# Nanobody substitutions against a DUF1801 protein

The nanobody covers a patch of loops, strands and helix, mixing aromatic side chains with polar and charged ones, on a DUF1801 domain-containing protein from Actinomycetes.

Target: MAPQFATIDDYIASYPDDVQSILEEVRRTIRSAVPAPGETISYAMPTITLDGKPLVYFAAWKQHIGLYPIPRADEATERDLAPYRSTKDTVKLPFDKPIPYDLVKRLAELLVTKRAENAD

Starting nanobody: QVQLVESGGGLVQAGGSLRLSCAASGRDVDDYIFAWFRQAPGKEREFVAAVAGEVGANYADSVKGRFTISRDNAKNTVFLQMNSLKPEDTAVYYCAAISPDGFDGFDWKDGYWGQGTQVTVSS

Backbone model:
Amino acid sequence: MAPQFATIDDYIASYPDDVQSILEEVRRTIRSAVPAPGETISYAMPTITLDGKPLVYFAAWKQHIGLYPIPRADEATERDLAPYRSTKDTVKLPFDKPIPYDLVKRLAELLVTKRAENAD
Amino acid sequence: QVQLVESGGGLVQAGGSLRLSCAASGRDVDDYIFAWFRQAPGKEREFVAAVAGEVGANYADSVKGRFTISRDNAKNTVFLQMNSLKPEDTAVYYCAAISPDGFDGFDWKDGYWGQGTQVTVSS
């Protein structure tokens, strides 16, 4: 039997209840920052789109939520991000600590701003 | 820093099955996306399937329902179960791994690739 996820709903439903709650809140938080957001699955990961193009990927791993890509932010935001930065543009949000949803929202806003700058 | 070794290719009759394996070694591979690509003679390399996280999978339309990708994180091995094989599935199959870094999506050319394993499906 092949596990295939066509939607973020199906992806989230495959996890235990506590991980589902985190994934739903991450999803909701990102969507709240994106104008007219879309959803898809790309490279086997939940993907929020803007104007039909991937904006941010998120996924549950064994011990954390991964967020990609998270480019360099301003200095204040980077200070807040420092505990969660992994390699390059990867942010890891461990399950064993409170998830910083306010920071997730700021990151989604950053991505929207960066998209607008690059469209010029 | 990541090495990928494919195995399990071969010659099989149409309607048959094969299981490809990709052994991954290296540090920090737990957060990589793994995928299978294939390249038939005279064609461009094409996506077959990807796996990320514990259970997520994604397939090309041409293989949905016939192929299953899976991952054994304890052994750092990715599998491609190929059932109901057709002559059109004849190709060199490549295992690939990429970190999800990058701003505008993933650039598979910057990922790690195996040497490839030949799959030939005879009619």
């Amino acid at each position: 039997m092949a596990p295939q996820f066509a939607t973020i709903d199906d992806y989230i439903a495959s996890y235990p209840d506590d991980v589902q709650s985190i994934l739903e809140e991450v999803r909701r938080t990102i969507r709240s920052a994106v104008p007219a957001p879309g959803e898809t699955i790309s490279y086997a990961m939940p993907t929020i789109t803007l104007d039909g193009k991937p904006l941010v990927y998120f996924a549950a791993w064994k011990q954390h939520i991964g967020l990609y890509p998270i480019p360099r932010a301003d200095e204040a935001t980077e200070r807040d991000l420092a505990p969660y930065r992994s390699t390059k543009d990867t942010v890891k949000l461990p399950f064993d600590k409170p998830i910083p949803y306010d920071l997730v929202k700021r990151l989604a806003e950053l991505l929207v701003t960066k998209r607008a700058e690059n469209a010029d | 820093q990541v090495q990928l070794v494919e195995s399990g290719g071969g010659l099989v009759q149409a309607g048959g099955s094969l299981r490809l394996s990709c052994a991954a070694s290296g540090r920090d591979v737990d957060d990589y996306i793994f995928a299978w690509f294939r390249q038939a003679p005279g064609k461009e390399r094409e996506f077959v399937a990807a796996v990320a996280g514990e259970v997520g999978a994604n397939y090309a339309d041409s293989v949905k329902g016939r192929f299953t990708i899976s991952r054994d994180n304890a052994k750092n091995t990715v599998f491609l179960q190929m059932n109901s094989l057709k002559p059109e599935d004849t190709a060199v199959y490549y295992c690939a791994a990429i970190s999800p870094d990058g701003f505008d999506g993933f650039d598979w050319k910057d990922g790690y690739w195996g040497q490839g394993t030949q799959v030939t499906v005879s009619s």

All structures and binding effects here are computed predictions, not measurements. Each step modifies the best design so far and is compared with it. Numbering is sequential along each chain, and residues belong to the nanobody unless marked as the target's.

## V55I/A57Y/P100Y/G102L

What does enlarging these CDR2 and CDR3 residues do? Predicted binding is weaker, and the starting design stays. Previously V55 rests against target Y15 and P100 against target Y68. The variant cannot be placed reliably, so its contacts offer no explanation.

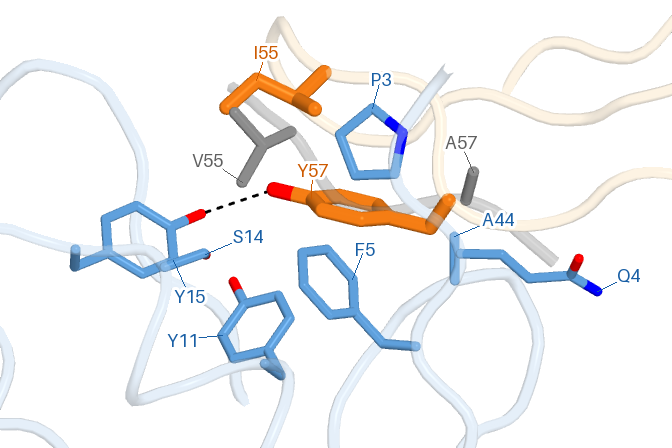
A57Y and V55I near target F5, Y15 and A44, with old side chains gray, new ones orange and target residues blue. Here and below, any dashes link polar atoms that lie close in one sampled model; the text goes by what most predictions agree on, which may be fewer bonds.

## Y32F/A57V

How does Y32F in CDR1 fare alongside A57V? The pair is predicted to strengthen binding and is kept. Residue 32 only grazes target W61 either way. V57 packs against target A2, which alanine misses, although Y59 leaves target Q4. The added nonpolar contact may help, but neither substitution is tested alone.

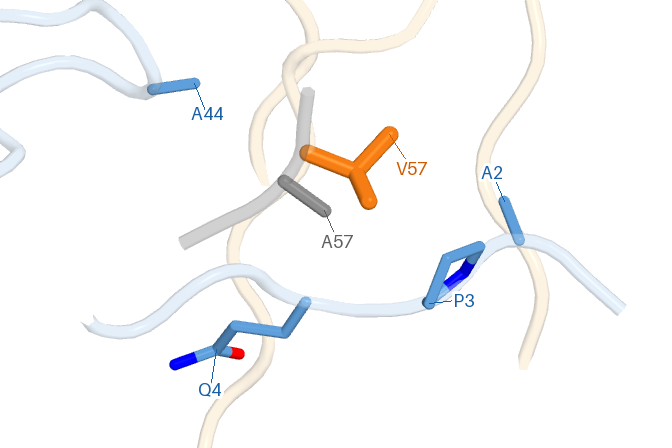
A57V beside target A2, P3, Q4 and A44.

## D31E/E54K/S99D

What follows from rearranging charges across the CDRs? The modelled interaction gets stronger, and all three carry forward. Residue 31 trades a salt bridge with target K92 for packing on target W61. Residue 54 leaves target W61 and K62, and 99 has no steady partner. New packing elsewhere, including F103 against target Y68, may contribute.

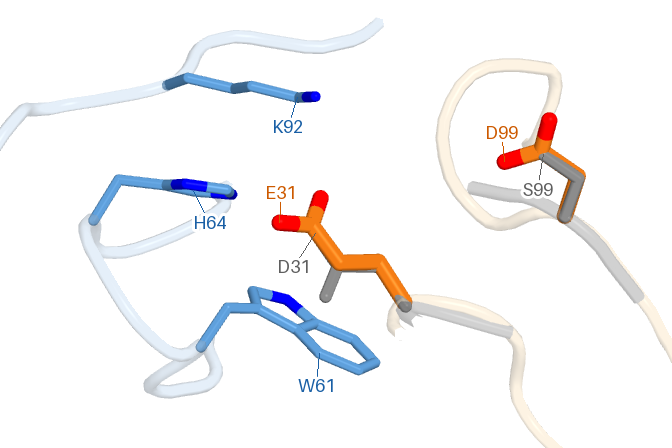
D31E and S99D with target W61, H64 and K92, the old binder overlaid on the new pose.

## D30F/A52L/V57T/F106H

Does this mixture of nonpolar and polar replacements help? Predicted binding is much weaker, so it is dropped. L52 extends from target A44 to M45 and W61, and T57 hydrogen-bonds to the target backbone at P3 and F5. Residues 30 and 106 make little contact before or after. These apparent gains leave the decline unexplained.

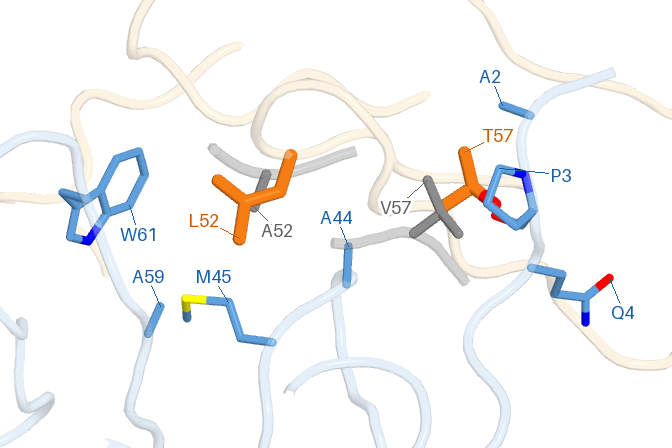
V57T and A52L with target P3, Q4, A44, M45 and W61.

## D107M

What if methionine replaces this CDR3 aspartate? Predicted binding is about the same, and D107 stays. Neither side chain steadily touches the target, which probably explains the tolerance.

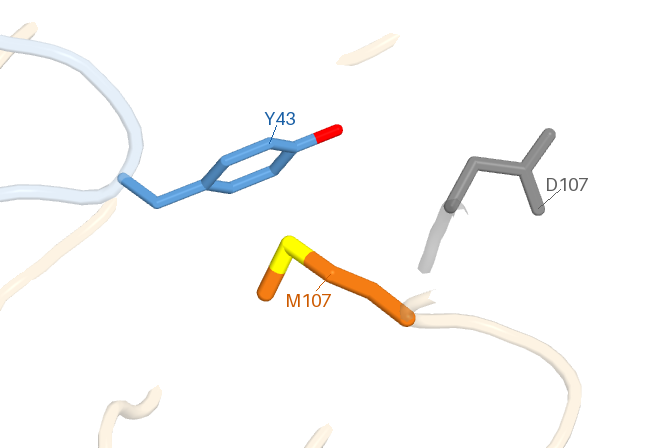
D107M with target Y43.

## G56K

How does lysine fare in place of this CDR2 glycine? It is predicted to weaken binding sharply and is discarded. Glycine skims target Y11 and A44, whereas lysine lies against target F5, Y11 and Y15. Meanwhile A52 loses target A44 and V55 loses target F5. A charged chain among these rings may cost desolvation energy and displace its neighbours.

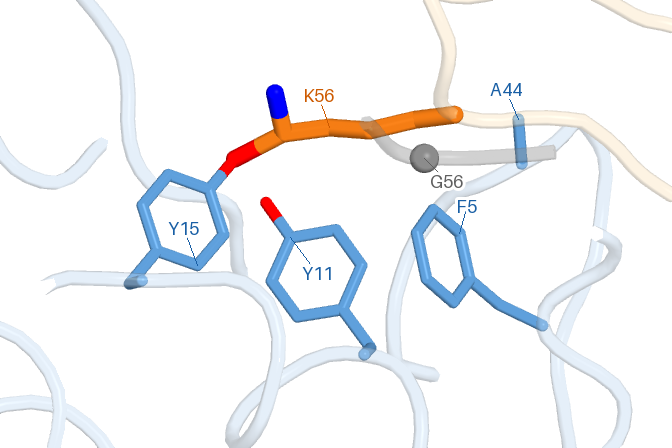
G56K with target F5, Y11, Y15 and A44.

## I33Y/Y59W/D101E

What comes of a larger residue in each CDR? The modelled interaction gets much weaker, and the set is rejected. Beforehand, I33 packs against target Y43 and M45, Y59 meets target Q4, and D101 bonds with target S86 and K92. Larger replacements might disrupt these fits, but no dependable pose emerges to show it.

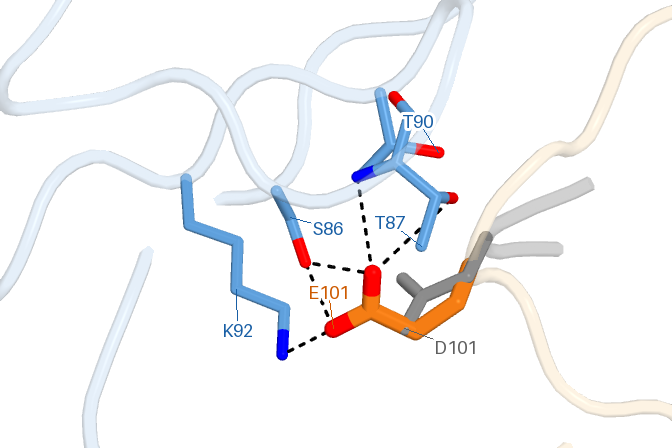
D101E with target S86, T87, T90 and K92.

## D30N/G56F/V57A/W108R

Where do these changes across the CDRs lead? Predicted binding hardly changes, so none is adopted. F56 gains packing on target D10 and Y11, while residue 108 loses target Y43. Residues 30 and 57 remain marginal. Gains and losses may cancel, and the tolerance of phenylalanine here suggests that size alone does not explain G56K.

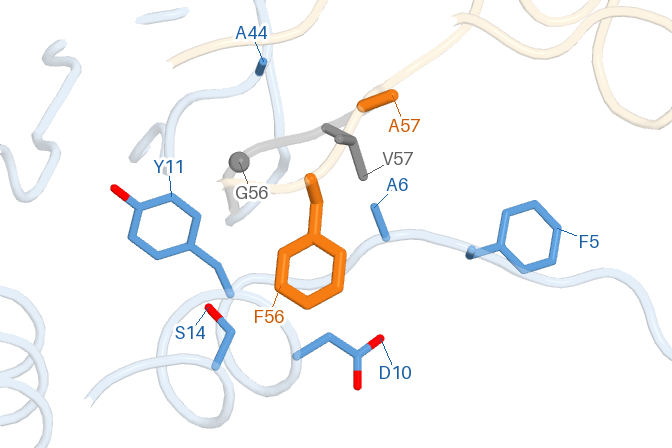
G56F and V57A with target F5, A6, D10 and Y11.

## A50L/F103L

Do leucines suit these CDR2 and CDR3 positions? Together they are predicted to weaken binding and are set aside. L50 retains target Y43 and adds A44. However, F103 packs against target Y43, Y57 and Y68, whereas L103 merely brushes target D89. Losing a ring among those tyrosines is a plausible cause.

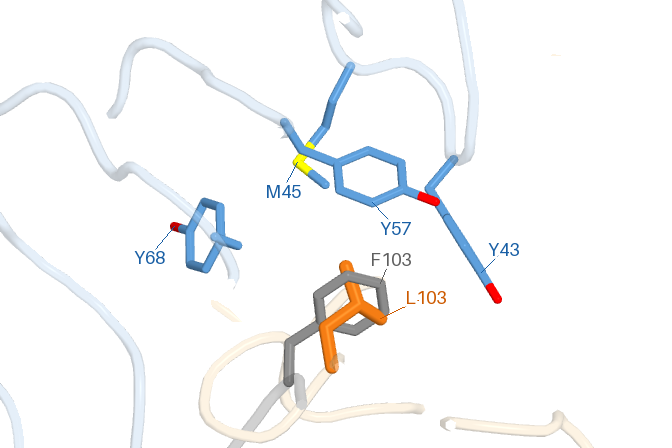
F103L with target Y43, M45, Y57 and Y68.

## D101A

What happens when this CDR3 aspartate becomes alanine? Predicted binding is weaker, so D101 remains. Aspartate hydrogen-bonds to target S86, forms a salt bridge with target K92, and bonds through its backbone to target T87 and T90. Alanine keeps only glancing contacts, suggesting that the carboxylate helps anchor the loop.

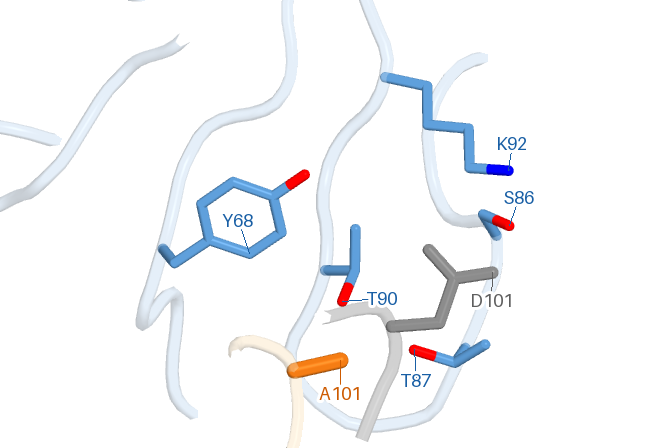
D101A with target S86, T87, T90 and K92.

## V55Y

How does tyrosine compare with valine at this CDR2 position? The modelled interaction gets stronger, and Y55 joins the best design so far. Packing moves from target F5 and S14 to S14 and Y15, where the broad ring may cover the helix end better. Elsewhere, E31 gains a hydrogen bond to target H64.

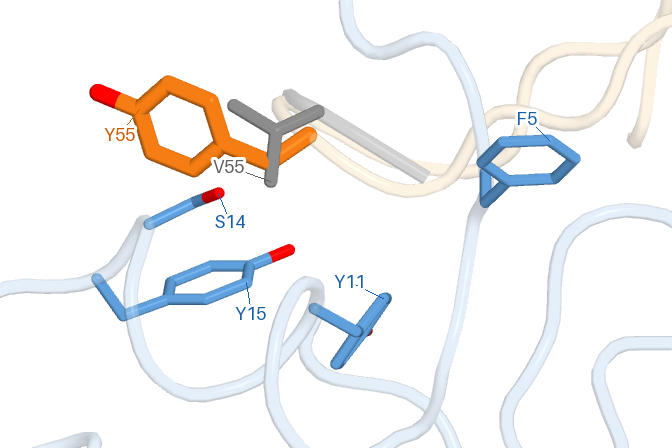
V55Y with target F5, Y11, S14 and Y15.

## E31Q/V51M/D101N

What if two acids become amides while V51 becomes methionine? Predicted binding is far weaker, and the changes are dropped. Beforehand, E31 pairs with target K92, D101 hydrogen-bonds to target T87 and T90, and V51 hardly meets target A44. Amides cannot form salt bridges, which may matter, but the variant has no trustworthy pose.

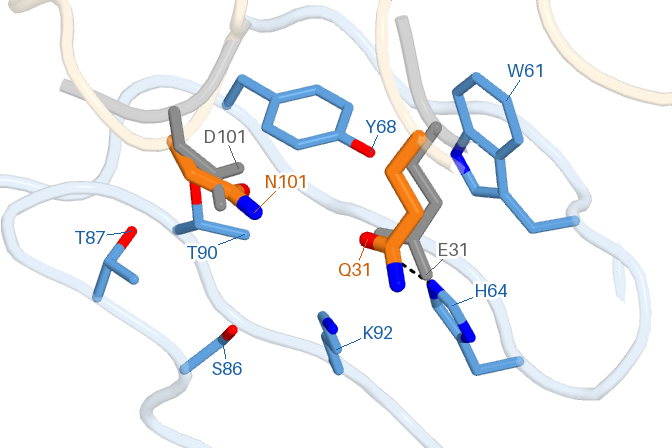
D101N and E31Q with target H64, T87, T90 and K92.

## G53S/N58L/D101E

How does D101E fare with two CDR2 substitutions? The combination is predicted to weaken binding and is not retained. S53 adds hydrogen bonds to target Y15 and A60. L58 gains packing but loses asparagine's bond to the backbone of target A44. E101 still bonds to target T87 and reaches S86 and K92. The contacts identify no clear cause.

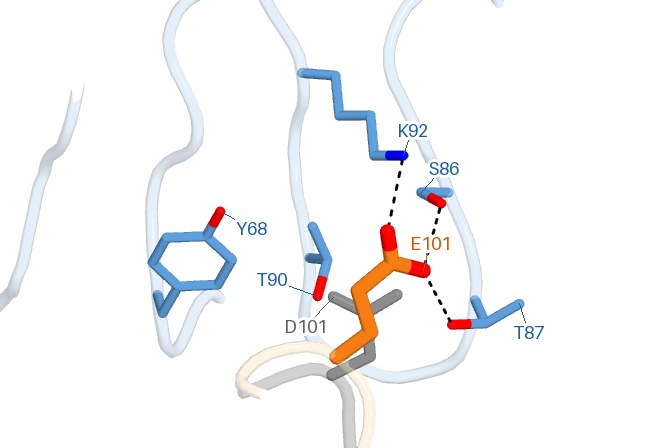
D101E with target S86, T87, T90 and K92.

## P100A/D104F/D107E

What does this reworking of CDR3 do? Predicted binding is stronger, and all three are kept. A100 preserves proline's contact with target Y68, adds W61, and makes a backbone hydrogen bond to target T90. Residue 104 stays off the target, and 107 loses a backbone bond to target Y43. The loop may sit better overall.

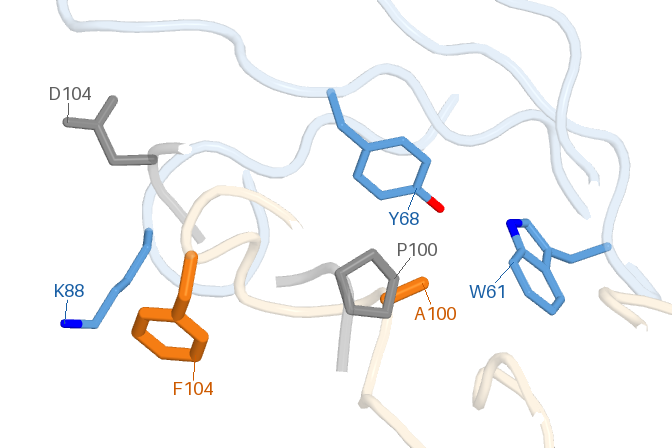
P100A and D104F with target W61, Y68 and K88.

## V29L/Y59F/I98V/A100P

What if proline returns alongside three conservative substitutions? The modelled interaction gets stronger, making this the best design so far. Residue 29 remains unengaged, 59 keeps target Q4, and 98 keeps target Y43. P100 holds target Y68 but gives up alanine's extra contacts. The pose shifts, bringing D101 against target K88 and D89, so the gain may reflect overall placement.

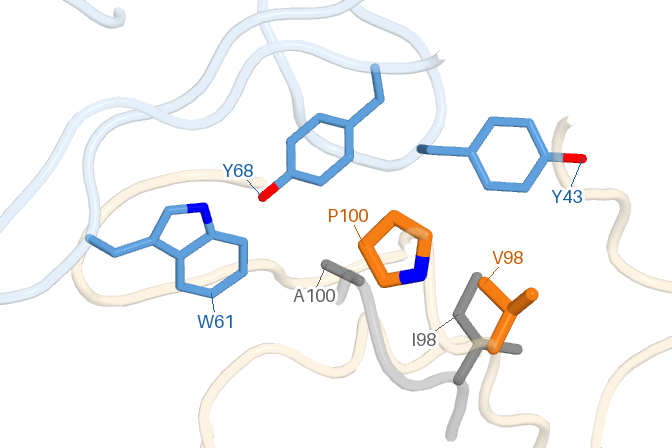
A100P and I98V with target Y43, W61 and Y68.

## Y55G/F106P

How does the nanobody respond to replacing these two aromatic residues? Predicted binding is much weaker, so both stay. G55 loses tyrosine's packing on target S14 and Y15. F106 lies against target Y43, M45 and Y57, but proline only skims Y43. The pose moves and E31 loses target H64 and K92, suggesting that one or both rings help position the nanobody.

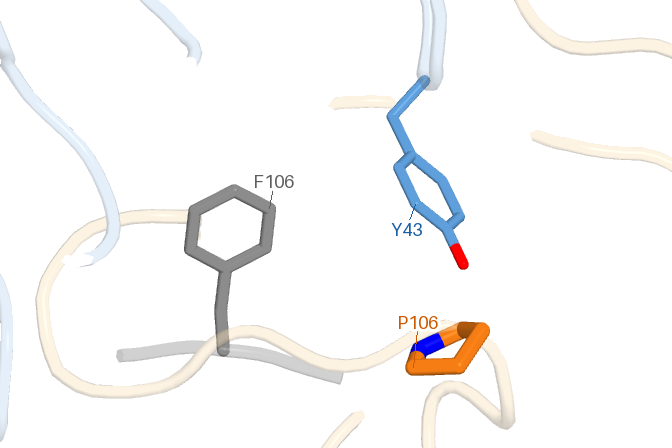
F106P with target Y43, the old binder overlaid on the new pose.

## V51P/A52V/E107D

What do two adjacent CDR2 substitutions and a shorter CDR3 acid bring? They are predicted to weaken binding greatly and are discarded. Their own contacts scarcely change: 51 and 52 stay by target A44, and 107 by target Y43. Yet the pose shifts, and E31 loses target W61, H64 and K92. Proline and branched valine may distort CDR2.

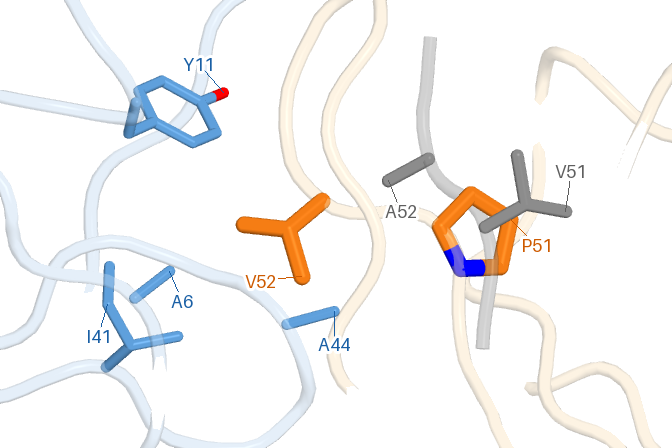
A52V and V51P with target Y11, I41 and A44, the old binder overlaid on the new pose.

## The resulting design

The best design overall comes from the V29L/Y59F/I98V/A100P step. Its predicted binding is far stronger than the starting nanobody's, and its interface is modelled with confidence.

Final nanobody: QVQLVESGGGLVQAGGSLRLSCAASGRDLDEFIFAWFRQAPGKEREFVAAVAGKYGVNFADSVKGRFTISRDNAKNTVFLQMNSLKPEDTAVYYCAAVDPDGFFGFEWKDGYWGQGTQVTVSS

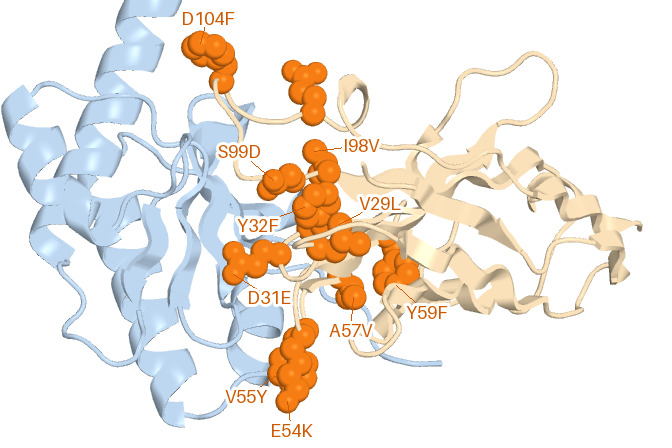
The final complex, with the target pale blue, the binder pale orange and side chains differing from the start as orange spheres.

## What the target wants from a binder

The predictions favor nonpolar cover for target Y43, supplied by I33, V98, F106 and W108, with F106 also reaching target M45 and Y57. They favor tyrosine at 55 against target S14 and Y15, and a modest nonpolar residue at 57 beside target F5.

At the polar edge, they favor aspartate at 101 bonding to target S86 and T90; every variant replacing it has weaker predicted binding. E31 links to target H64 and K92, while N58 bonds to the backbone of target A44.

The clearest substitutions to avoid are G56K and D101A, each tested alone. Enlarging A52 or removing the rings at 103 and 106 also looks unfavorable, though only in combinations. Extra contacts do not by themselves ensure stronger predicted binding.